Nanobody variants against an AbiEi antitoxin C-terminal domain-containing protein

The target is an AbiEi antitoxin C-terminal domain-containing protein from the Microgenomates group.

Target sequence: MENDLILQLYKKPETVFSIHEISQIFPSISLESLRDRLYYFTKAGKIKHPHHGIYTKETYSPLELANKIYTPSYISLETVLSLGGMVFQHYERIFAVSYLTRSITVEEAKIQYRRIRKDILTNMEGIEPKTGHFIASLERAFLDAVYIYKNYHFDNLSVLNWEKTHEIMEIYKSAILEKRVDWYYKQFKEDYNEH

Starting nanobody sequence: QVQLVESGGALVQPGGSLRLSCAASGFTSSISSMRWYRQAPGKEREWVAAISTKNGITSYEDSVKGRFTISRDDARNTVYLQMNSLKPEDTAVYYCAAASLELLLTVGLDFYWGQGTQVTVSS

Predicted starting complex, target first:
Amino acid sequence: MENDLILQLYKKPETVFSIHEISQIFPSISLESLRDRLYYFTKAGKIKHPHHGIYTKETYSPLELANKIYTPSYISLETVLSLGGMVFQHYERIFAVSYLTRSITVEEAKIQYRRIRKDILTNMEGIEPKTGHFIASLERAFLDAVYIYKNYHFDNLSVLNWEKTHEIMEIYKSAILEKRVDWYYKQFKEDYNEH
Amino acid sequence: QVQLVESGGALVQPGGSLRLSCAASGFTSSISSMRWYRQAPGKEREWVAAISTKNGITSYEDSVKGRFTISRDDARNTVYLQMNSLKPEDTAVYYCAAASLELLLTVGLDFYWGQGTQVTVSS
């Protein structure tokens, strides 16, 4: 096996690892020995241990952190809406969708989880895999927000792909969501058809 | 690498006007919007105005609507904030920011920020 656990972890493109993931990378190392090595490397400053069962490189992605602390989860809501140009308010916290609603702080990372129905949560339509985490498309994040928040103000509806939005909407199986989405679609059409 | 440099902040009397500039370099087509934020002493940073880089749609925080105008000069890679009818409440450090989903690959960064320019409205 590799003779340096730290070298193998740093070769990976991910920056955040659960203890479970590390044990799968090194199946020949007993869990007791693995914990001892990780403790030693943490004390030596070669890795960080910012949360129970979570180990990181010196520089790490808070998006990966959000995905690893509560699983399954994906980055969505204001994080995606703001970066995608639908919402202009600045948010320091990372917004994720998962099986629970909870706010946590880990070092500098502030993470807000919002609960969604399980059959929606586990459906990968409009979810993009990235290195070490999952993230919603703009259309999926819009639908998550309309479903969870009900009445929400979006600064710019014109960046949405409405055909894709309607396709993804079907996974929610919600007539109330369909009504809300139709209301936003009418607002979008009126803003561009008033001439 | 993306760099944003603000300029144009000054001391101005109430009712006066000021134009802020934000020169951007190192951008890719992945930037979704350019935005202005402001931070008054002892307060949190707040959004002021934004312009979509995809379709030019603008949006404003309620307290500045009708007084402030955001615009972009794509040829110069520069975003402007025209501020008219200035009030003492507009006193703040003004920051230019750029947002992109594709640039959120580094630790903790979701926006690129300029260094800020001070605007003071006082009689």

Every binding outcome here is computed from the interface of a predicted structure, so neither structures nor outcomes are measurements.

Trial 1. Changing the nanobody's Ser32 to Val in CDR1 and Ser59 to Asp in CDR2 is predicted to be very damaging. In the starting design, Ser32 hydrogen-bonds to the backbone of target Leu83 and rests against Gly84, while Ser59 lies against target Phe88. Valine has no hydroxyl, and aspartate would put a charge beside an aromatic ring. Either could matter, but the variant cannot be placed reliably on the target. The starting design remains the baseline, the best design so far, on which each trial builds.

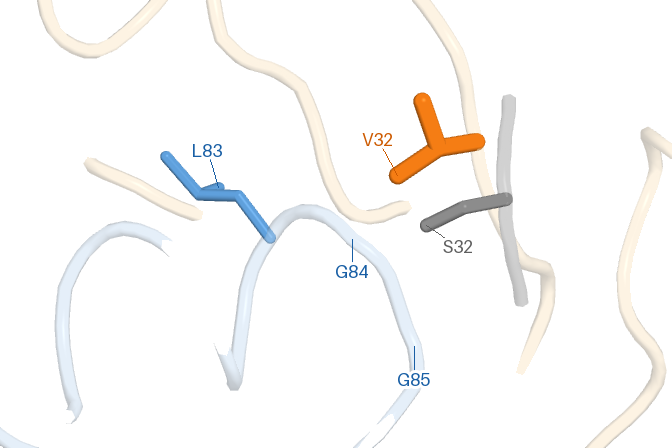
Ser32 to Val is shown near target Leu83, Gly84 and Gly85, with the old side chain gray, the new one orange and the target's residues blue. These views use one predicted model apiece and draw its polar contacts as dashes; the text goes by what most predictions agree on, which may be fewer bonds.

Trial 2. With Ser100 to Met and Asp110 to Ile, both in CDR3, predicted binding is greatly reduced. Both original residues meet target Leu83, Ser100 only lightly. Larger or branched hydrophobic side chains might crowd the loop against this helix, but there is no dependable pose to show it, and the two effects cannot be separated. Neither substitution is kept.

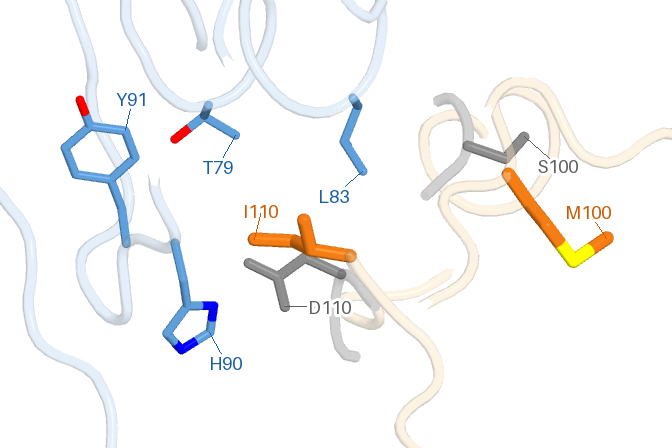
Ser100 to Met and Asp110 to Ile appear with target Thr79, Leu83, His90 and Tyr91.

Trial 3. The variant carrying only Ser32 to Asp is predicted to bind worse. A charged aspartate cannot donate a hydrogen bond as serine can, so losing the link to the backbone of target Leu83 may be costly in this background. The modelled pose is too uncertain to confirm that, and the baseline stands.

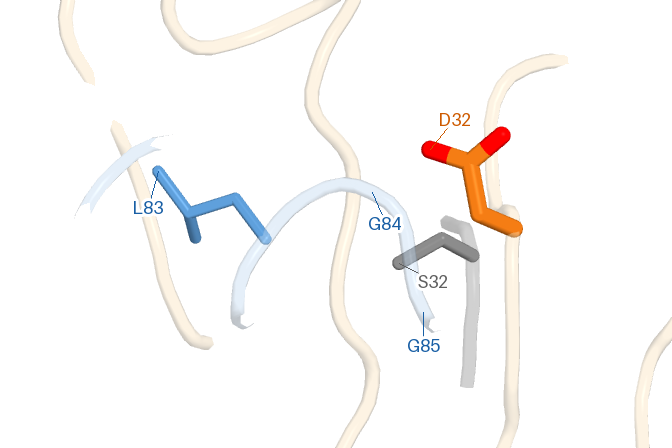
Ser32 to Asp is drawn beside target Leu83, Gly84 and Gly85.

Trial 4. Ser100 to Ile and Gly108 to Asp, in CDR3, leave predicted binding essentially unchanged. Isoleucine only grazes target Leu83, as serine does, and position 108 makes no lasting contact in either form. Neither side chain seems to contribute much, and the nanobody's Asp110 loses its contact with target Leu83 at no evident cost. The pair is not carried forward.

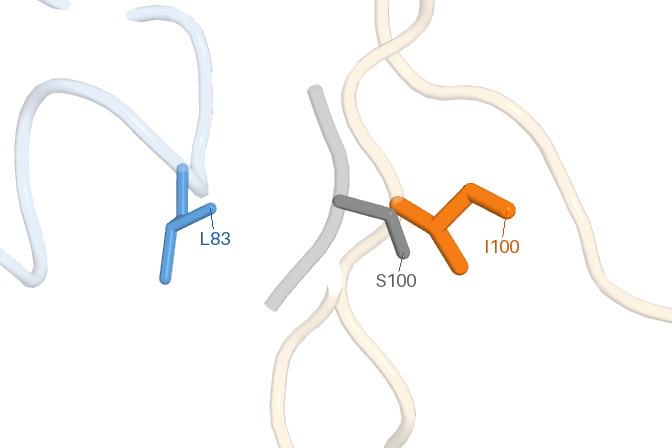
Ser100 to Ile is shown with target Leu83.

Trial 5. Substituting Leu105 to Asp in CDR3 improves predicted binding. The leucine has no stable partner on the target, whereas aspartate lies against target Lys130, on a strand, and forms a salt bridge with it. Nearby, the nanobody's Ser100 gains a main-chain hydrogen bond with target Leu83, and its Leu103 and Leu109 meet target Leu83 and Ile94 respectively, although its Asp110 leaves Leu83. The charge pair plausibly helps seat the loop. This variant becomes the baseline.

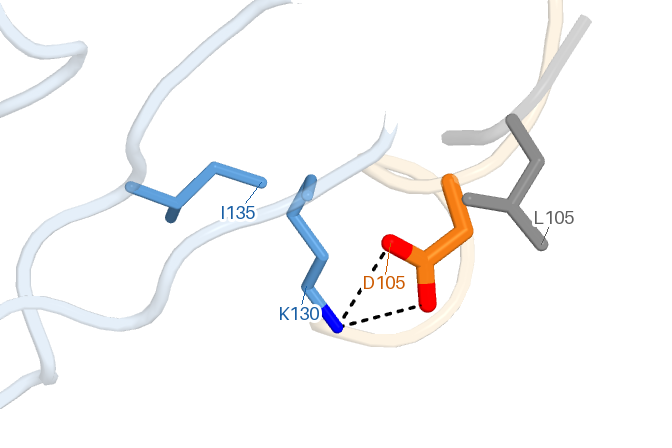
Leu105 to Asp is shown with target Lys130 and Ile135.

Trial 6. Ser52 to Tyr, in CDR2, is predicted to bind far worse. Serine only brushes target Asn156 and Val159, and tyrosine presses against both. Elsewhere, however, the nanobody loses the contacts of Ser32 with target Gly84 and Leu101 with target Val80, along with Ser100's main-chain hydrogen bond. The bulky ring may gain its local contact by levering the nanobody away from the target's Leu83 helix. Serine stays.

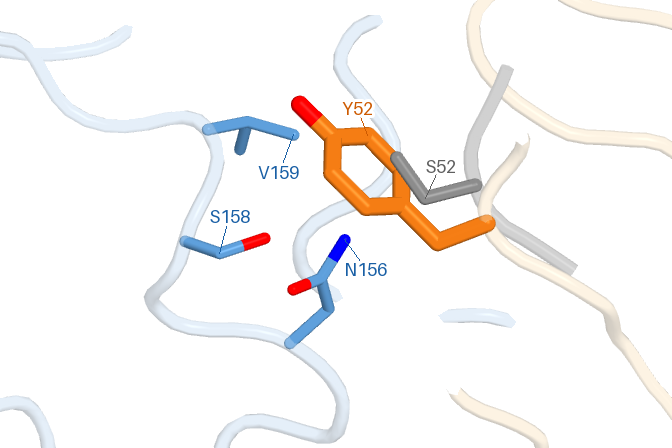
Ser52 to Tyr appears beside target Asn156, Ser158 and Val159.

Trial 7. Predicted binding drops sharply with Ala99 to Phe and Leu101 to His in CDR3. In the baseline, Ala99 sits against target Leu83, and Leu101 covers target Val80, Leu83 and Gly84. Phenylalanine may be too large for the first site, or histidine too polar for the second. With no trustworthy pose and two simultaneous substitutions, the cause remains open, and both are dropped.

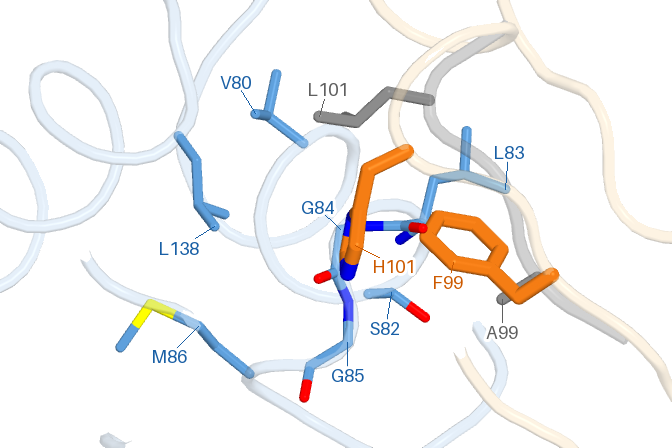
Ala99 to Phe and Leu101 to His are laid onto the earlier design's pose, among target residues including Val80, Leu83, Gly84 and Leu138.

Trial 8. Combining Ser52 to Asn in CDR2 with Asp105 to Gly in CDR3 is predicted to be damaging. Asparagine, like serine, only skims the target loop around Asn156. Glycine gives up the salt bridge to target Lys130 for faint contact with Leu63, His133 and Ile135, and the nanobody's Ser32, Ser100 and Leu103 lose contacts with the target's Leu83 helix. Loss of the charge pair would agree with trial 5, though Asn52 may share the blame. The baseline is retained.

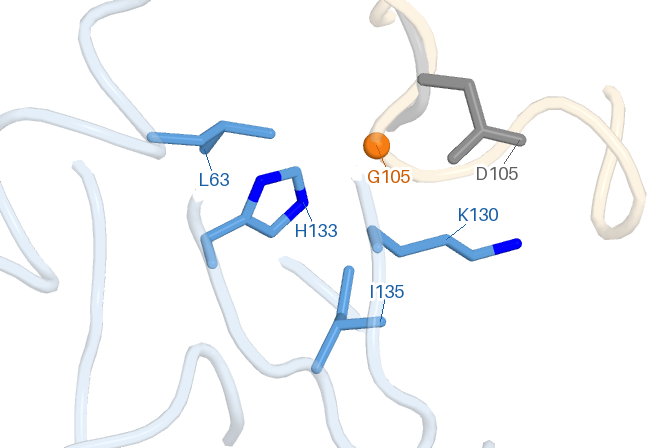
Asp105 to Gly is drawn with target Leu63, Lys130, His133 and Ile135.

Trial 9. Ala50 to Gly, in CDR2, reduces predicted binding. Alanine's methyl group rests against target Phe88, which glycine hardly reaches. The nanobody's Ser33, Arg35 and Trp47 gain contacts with target Phe88, Ser82 and Gln89 respectively, while its Asp110 loses a hydrogen bond to target His90. The gains apparently do not make up for a looser fit around the phenyl ring or a more flexible backbone. Alanine is kept.

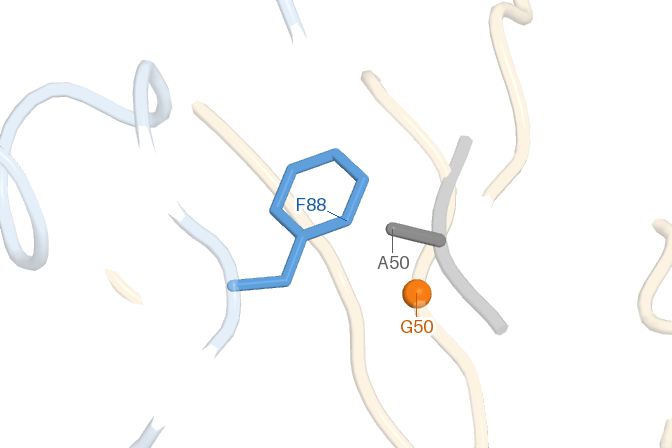
Ala50 to Gly is shown next to target Phe88.

Trial 10. Together, Ser32 to Asp in CDR1 and Ile57 to Phe in CDR2 are predicted to be advantageous. Isoleucine contacts target Tyr192, and the broader phenylalanine reaches target Asn156 as well. Asp32 lacks serine's hydrogen bond and only grazes target Leu83 and Gly84. The nanobody also loses Arg35's bond to the backbone of target Phe88, Ser100's main-chain bond and Leu103's contact with target Leu83. Since Asp32 alone is unfavorable in trial 3, Phe57 is the likelier source of the gain, but it is not tested alone and the background differs. Both substitutions enter the baseline.

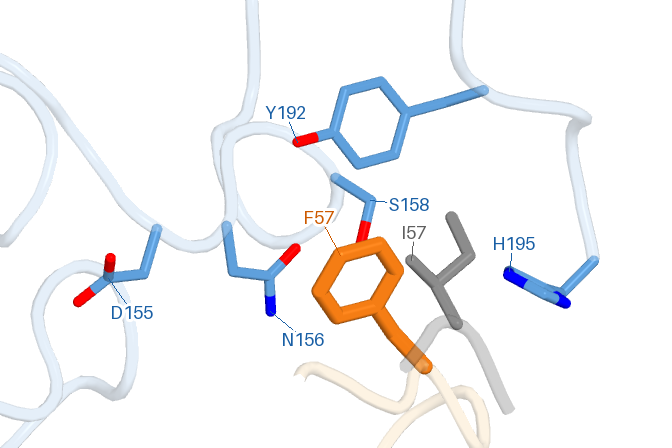
Ile57 to Phe appears with target Asp155, Asn156, Ser158, Tyr192 and His195.

Trial 11. Arg35 to Met, in CDR1, is predicted to be tolerated, with no clear gain. Arginine hydrogen-bonds to the backbone of target Ser82 and Val87 and lies along Phe88; methionine keeps only the contact with the ring. That nonpolar contact may be what counts. Alternatively, other nanobody residues may compensate: Asp32 settles against target Gly84, Leu101 forms a main-chain bond with target Leu83, and Asp110 bonds to target His90. The baseline keeps arginine.

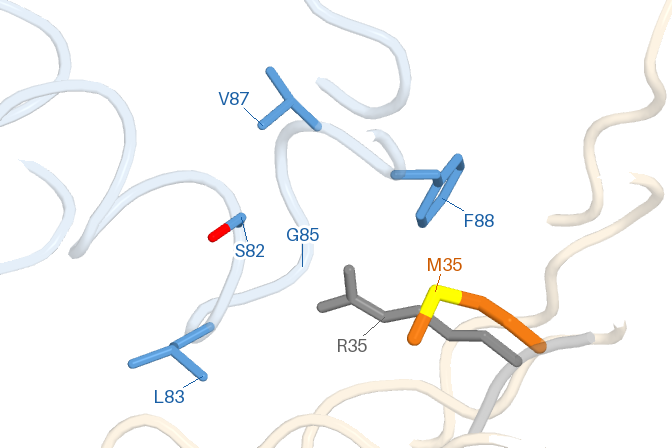
Arg35 to Met is shown with target Ser82, Leu83, Gly85, Val87 and Phe88.

Trial 12. With Leu101 to Lys in CDR3, the nanobody is predicted to bind worse. Lysine leaves the patch formed by target Val80, Leu83 and Gly84, making a salt bridge to target Glu139 and a hydrogen bond to the backbone of Val159. The pose shifts, and although the nanobody's Trp47, Leu103 and Leu104 gain contacts, its Arg35, Asn55 and Phe57 lose theirs with target Ser82, Ser158 and Asn156 respectively. The new charge pair seems a poor exchange for leucine's hydrophobic fit, so leucine stays.

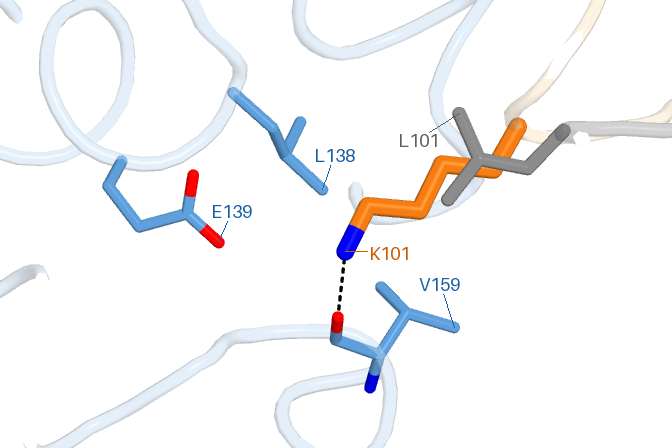
Leu101 to Lys is drawn with target Leu138, Glu139 and Val159, with the old binder laid onto the new pose.

Trial 13. Predicted binding is about the same after Val107 to Asn and Leu109 to Ala in CDR3. Asparagine loses valine's contact with target Tyr60. Alanine gives up leucine's contacts with target Pro62, Leu63 and Ile94 and merely brushes Leu83, while the nanobody's Asp32 gains contact with target Gly84. This stretch of CDR3 appears to be peripheral despite the surface it touches. The baseline does not change.

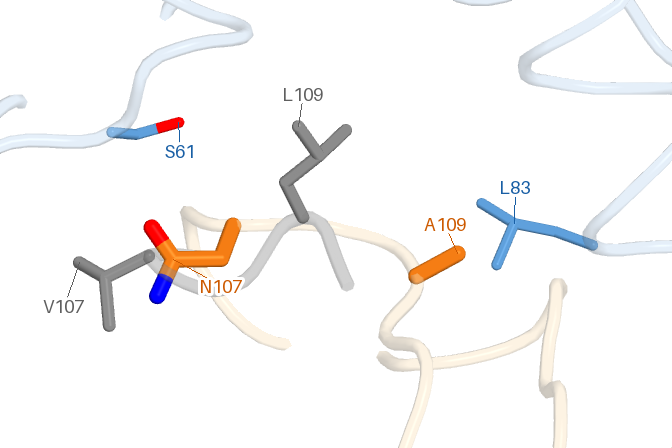
Val107 to Asn and Leu109 to Ala appear with target Ser61 and Leu83, with the old binder laid onto the new pose.

Trial 14. Ser59 to Met, in CDR2, is predicted to be damaging. Methionine preserves serine's contact with target Phe88 and adds one with target Asp155, so the contacts do not explain the result. Serine is retained.

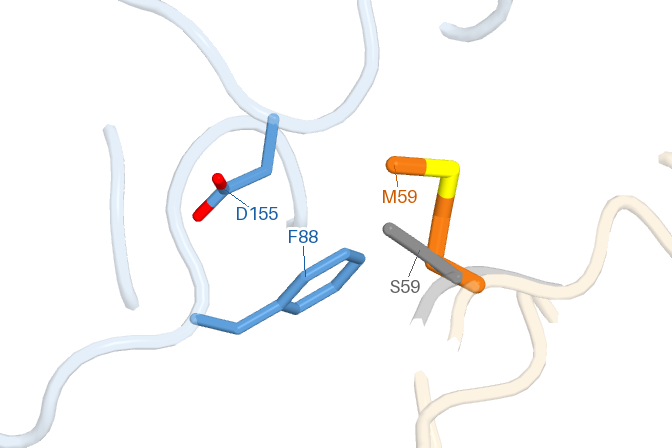
Ser59 to Met is shown with target Phe88 and Asp155.

Trial 15. Asn55 to Val in CDR2 and Val107 to Phe in CDR3 together reduce predicted binding. Valine cannot reproduce Asn55's side-chain hydrogen bond to target Ser158. Phe107 lies against target Thr59 instead of Tyr60, and the nanobody's Phe57 gains contact with target Phe88. The missing hydrogen bond is a plausible cause, although the larger residue at 107 cannot be excluded. Neither substitution is adopted.

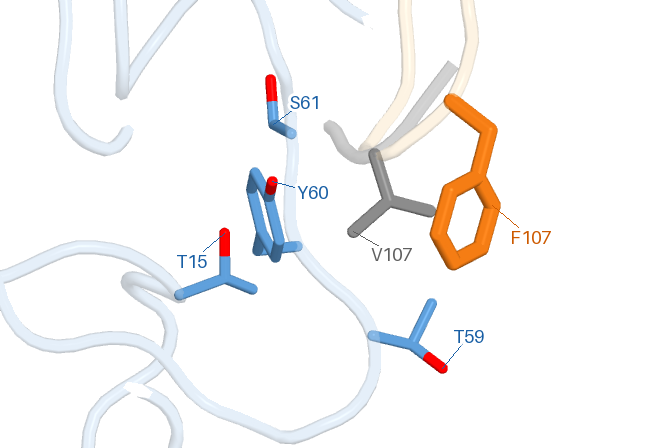
Val107 to Phe is drawn near target Thr15, Thr59, Tyr60 and Ser61.

Trial 16. Ser52 to Asp, in CDR2, makes little difference to predicted binding. Where serine only skims the target, aspartate hydrogen-bonds to target Asn156, and the nanobody's Asp110 gains a bond to target His90. These bonds may only repay the cost of taking polar groups out of water. Set beside trial 6, the result suggests that position 52 accepts a compact side chain more readily than a large ring. The baseline keeps serine.

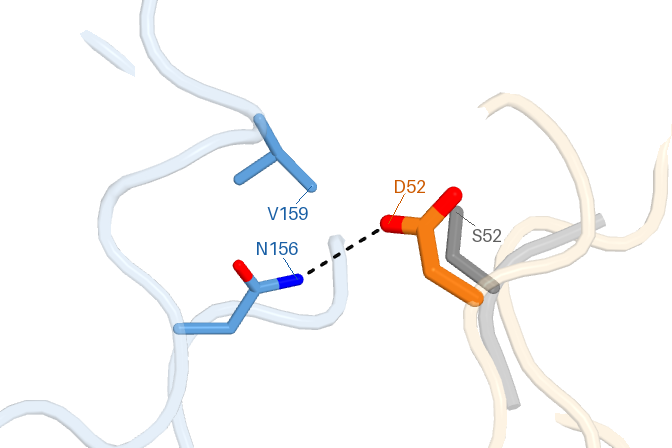
Ser52 to Asp appears beside target Asn156 and Val159.

Trial 17. With Asp110 to Gly in CDR3, predicted binding is greatly improved. Aspartate has no consistent target contact in the baseline, and glycine only grazes target Leu83, so the benefit is probably indirect. The nanobody's Leu104 gains contacts with target Thr79 and Ile135, and its Asp32 with target Gly84, while its Leu109 leaves target Ile94. Removing a charged side chain and freeing the backbone may let CDR3 settle more closely around the helix. This variant becomes the baseline.

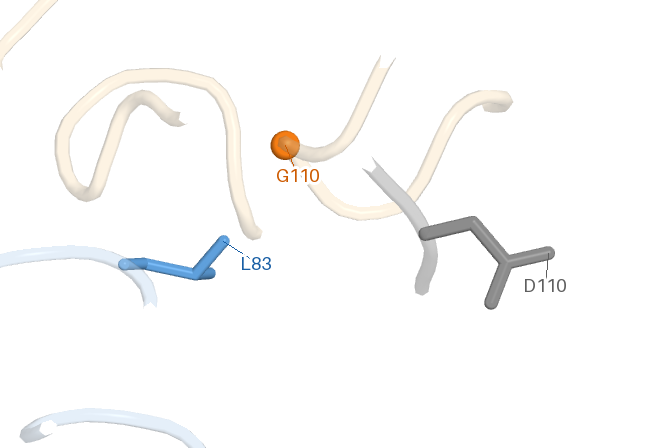
Asp110 to Gly is shown with target Leu83, with the old binder laid onto the new pose.

The best design overall is that of trial 17, which carries Ser32 to Asp, Ile57 to Phe, Leu105 to Asp and Asp110 to Gly. It is predicted to bind far better than the starting design, and its interface is modelled with confidence.

Final nanobody sequence: QVQLVESGGALVQPGGSLRLSCAASGFTSSIDSMRWYRQAPGKEREWVAAISTKNGFTSYEDSVKGRFTISRDDARNTVYLQMNSLKPEDTAVYYCAAASLELLDTVGLGFYWGQGTQVTVSS

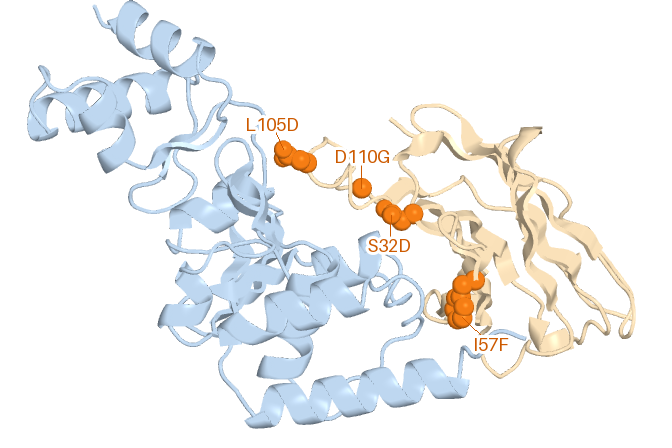
The whole final complex is shown with the target pale blue, the binder pale orange and the side chains that differ from the start as orange spheres.

The predictions favor a binder that covers the target's Leu83 helix with nonpolar side chains. The nanobody's Ala99, Leu101, Leu104 and Phe111 do this, with glycine preferred at 110. The other center is target Phe88, enclosed by the nanobody's Arg35, Trp47, Ala50 and Ser59, while framework Tyr37 bonds to its backbone and framework Trp113 meets nearby target His90. Here the models prefer alanine to glycine at 50 and serine to methionine at 59, and accept either arginine or methionine at 35.

Around this core, the favored design has an aromatic residue at 57 against target Asn156 and Tyr192, and a hydrogen-bonding residue at 55 for target Ser158, although both are tested only in paired substitutions. Aspartate is favored at 105, where it first pairs with target Lys130 and, in the final model, hydrogen-bonds to target His133 instead. The nanobody's Asp32 has no demonstrated benefit of its own.

The predictions argue against a bulky ring at 52, lysine in place of leucine at 101, and the combinations Val32 with Asp59, Phe99 with His101, and Met100 with Ile110. They give little reason to add a contact or salt bridge if it disturbs the fit around target Leu83 and Phe88.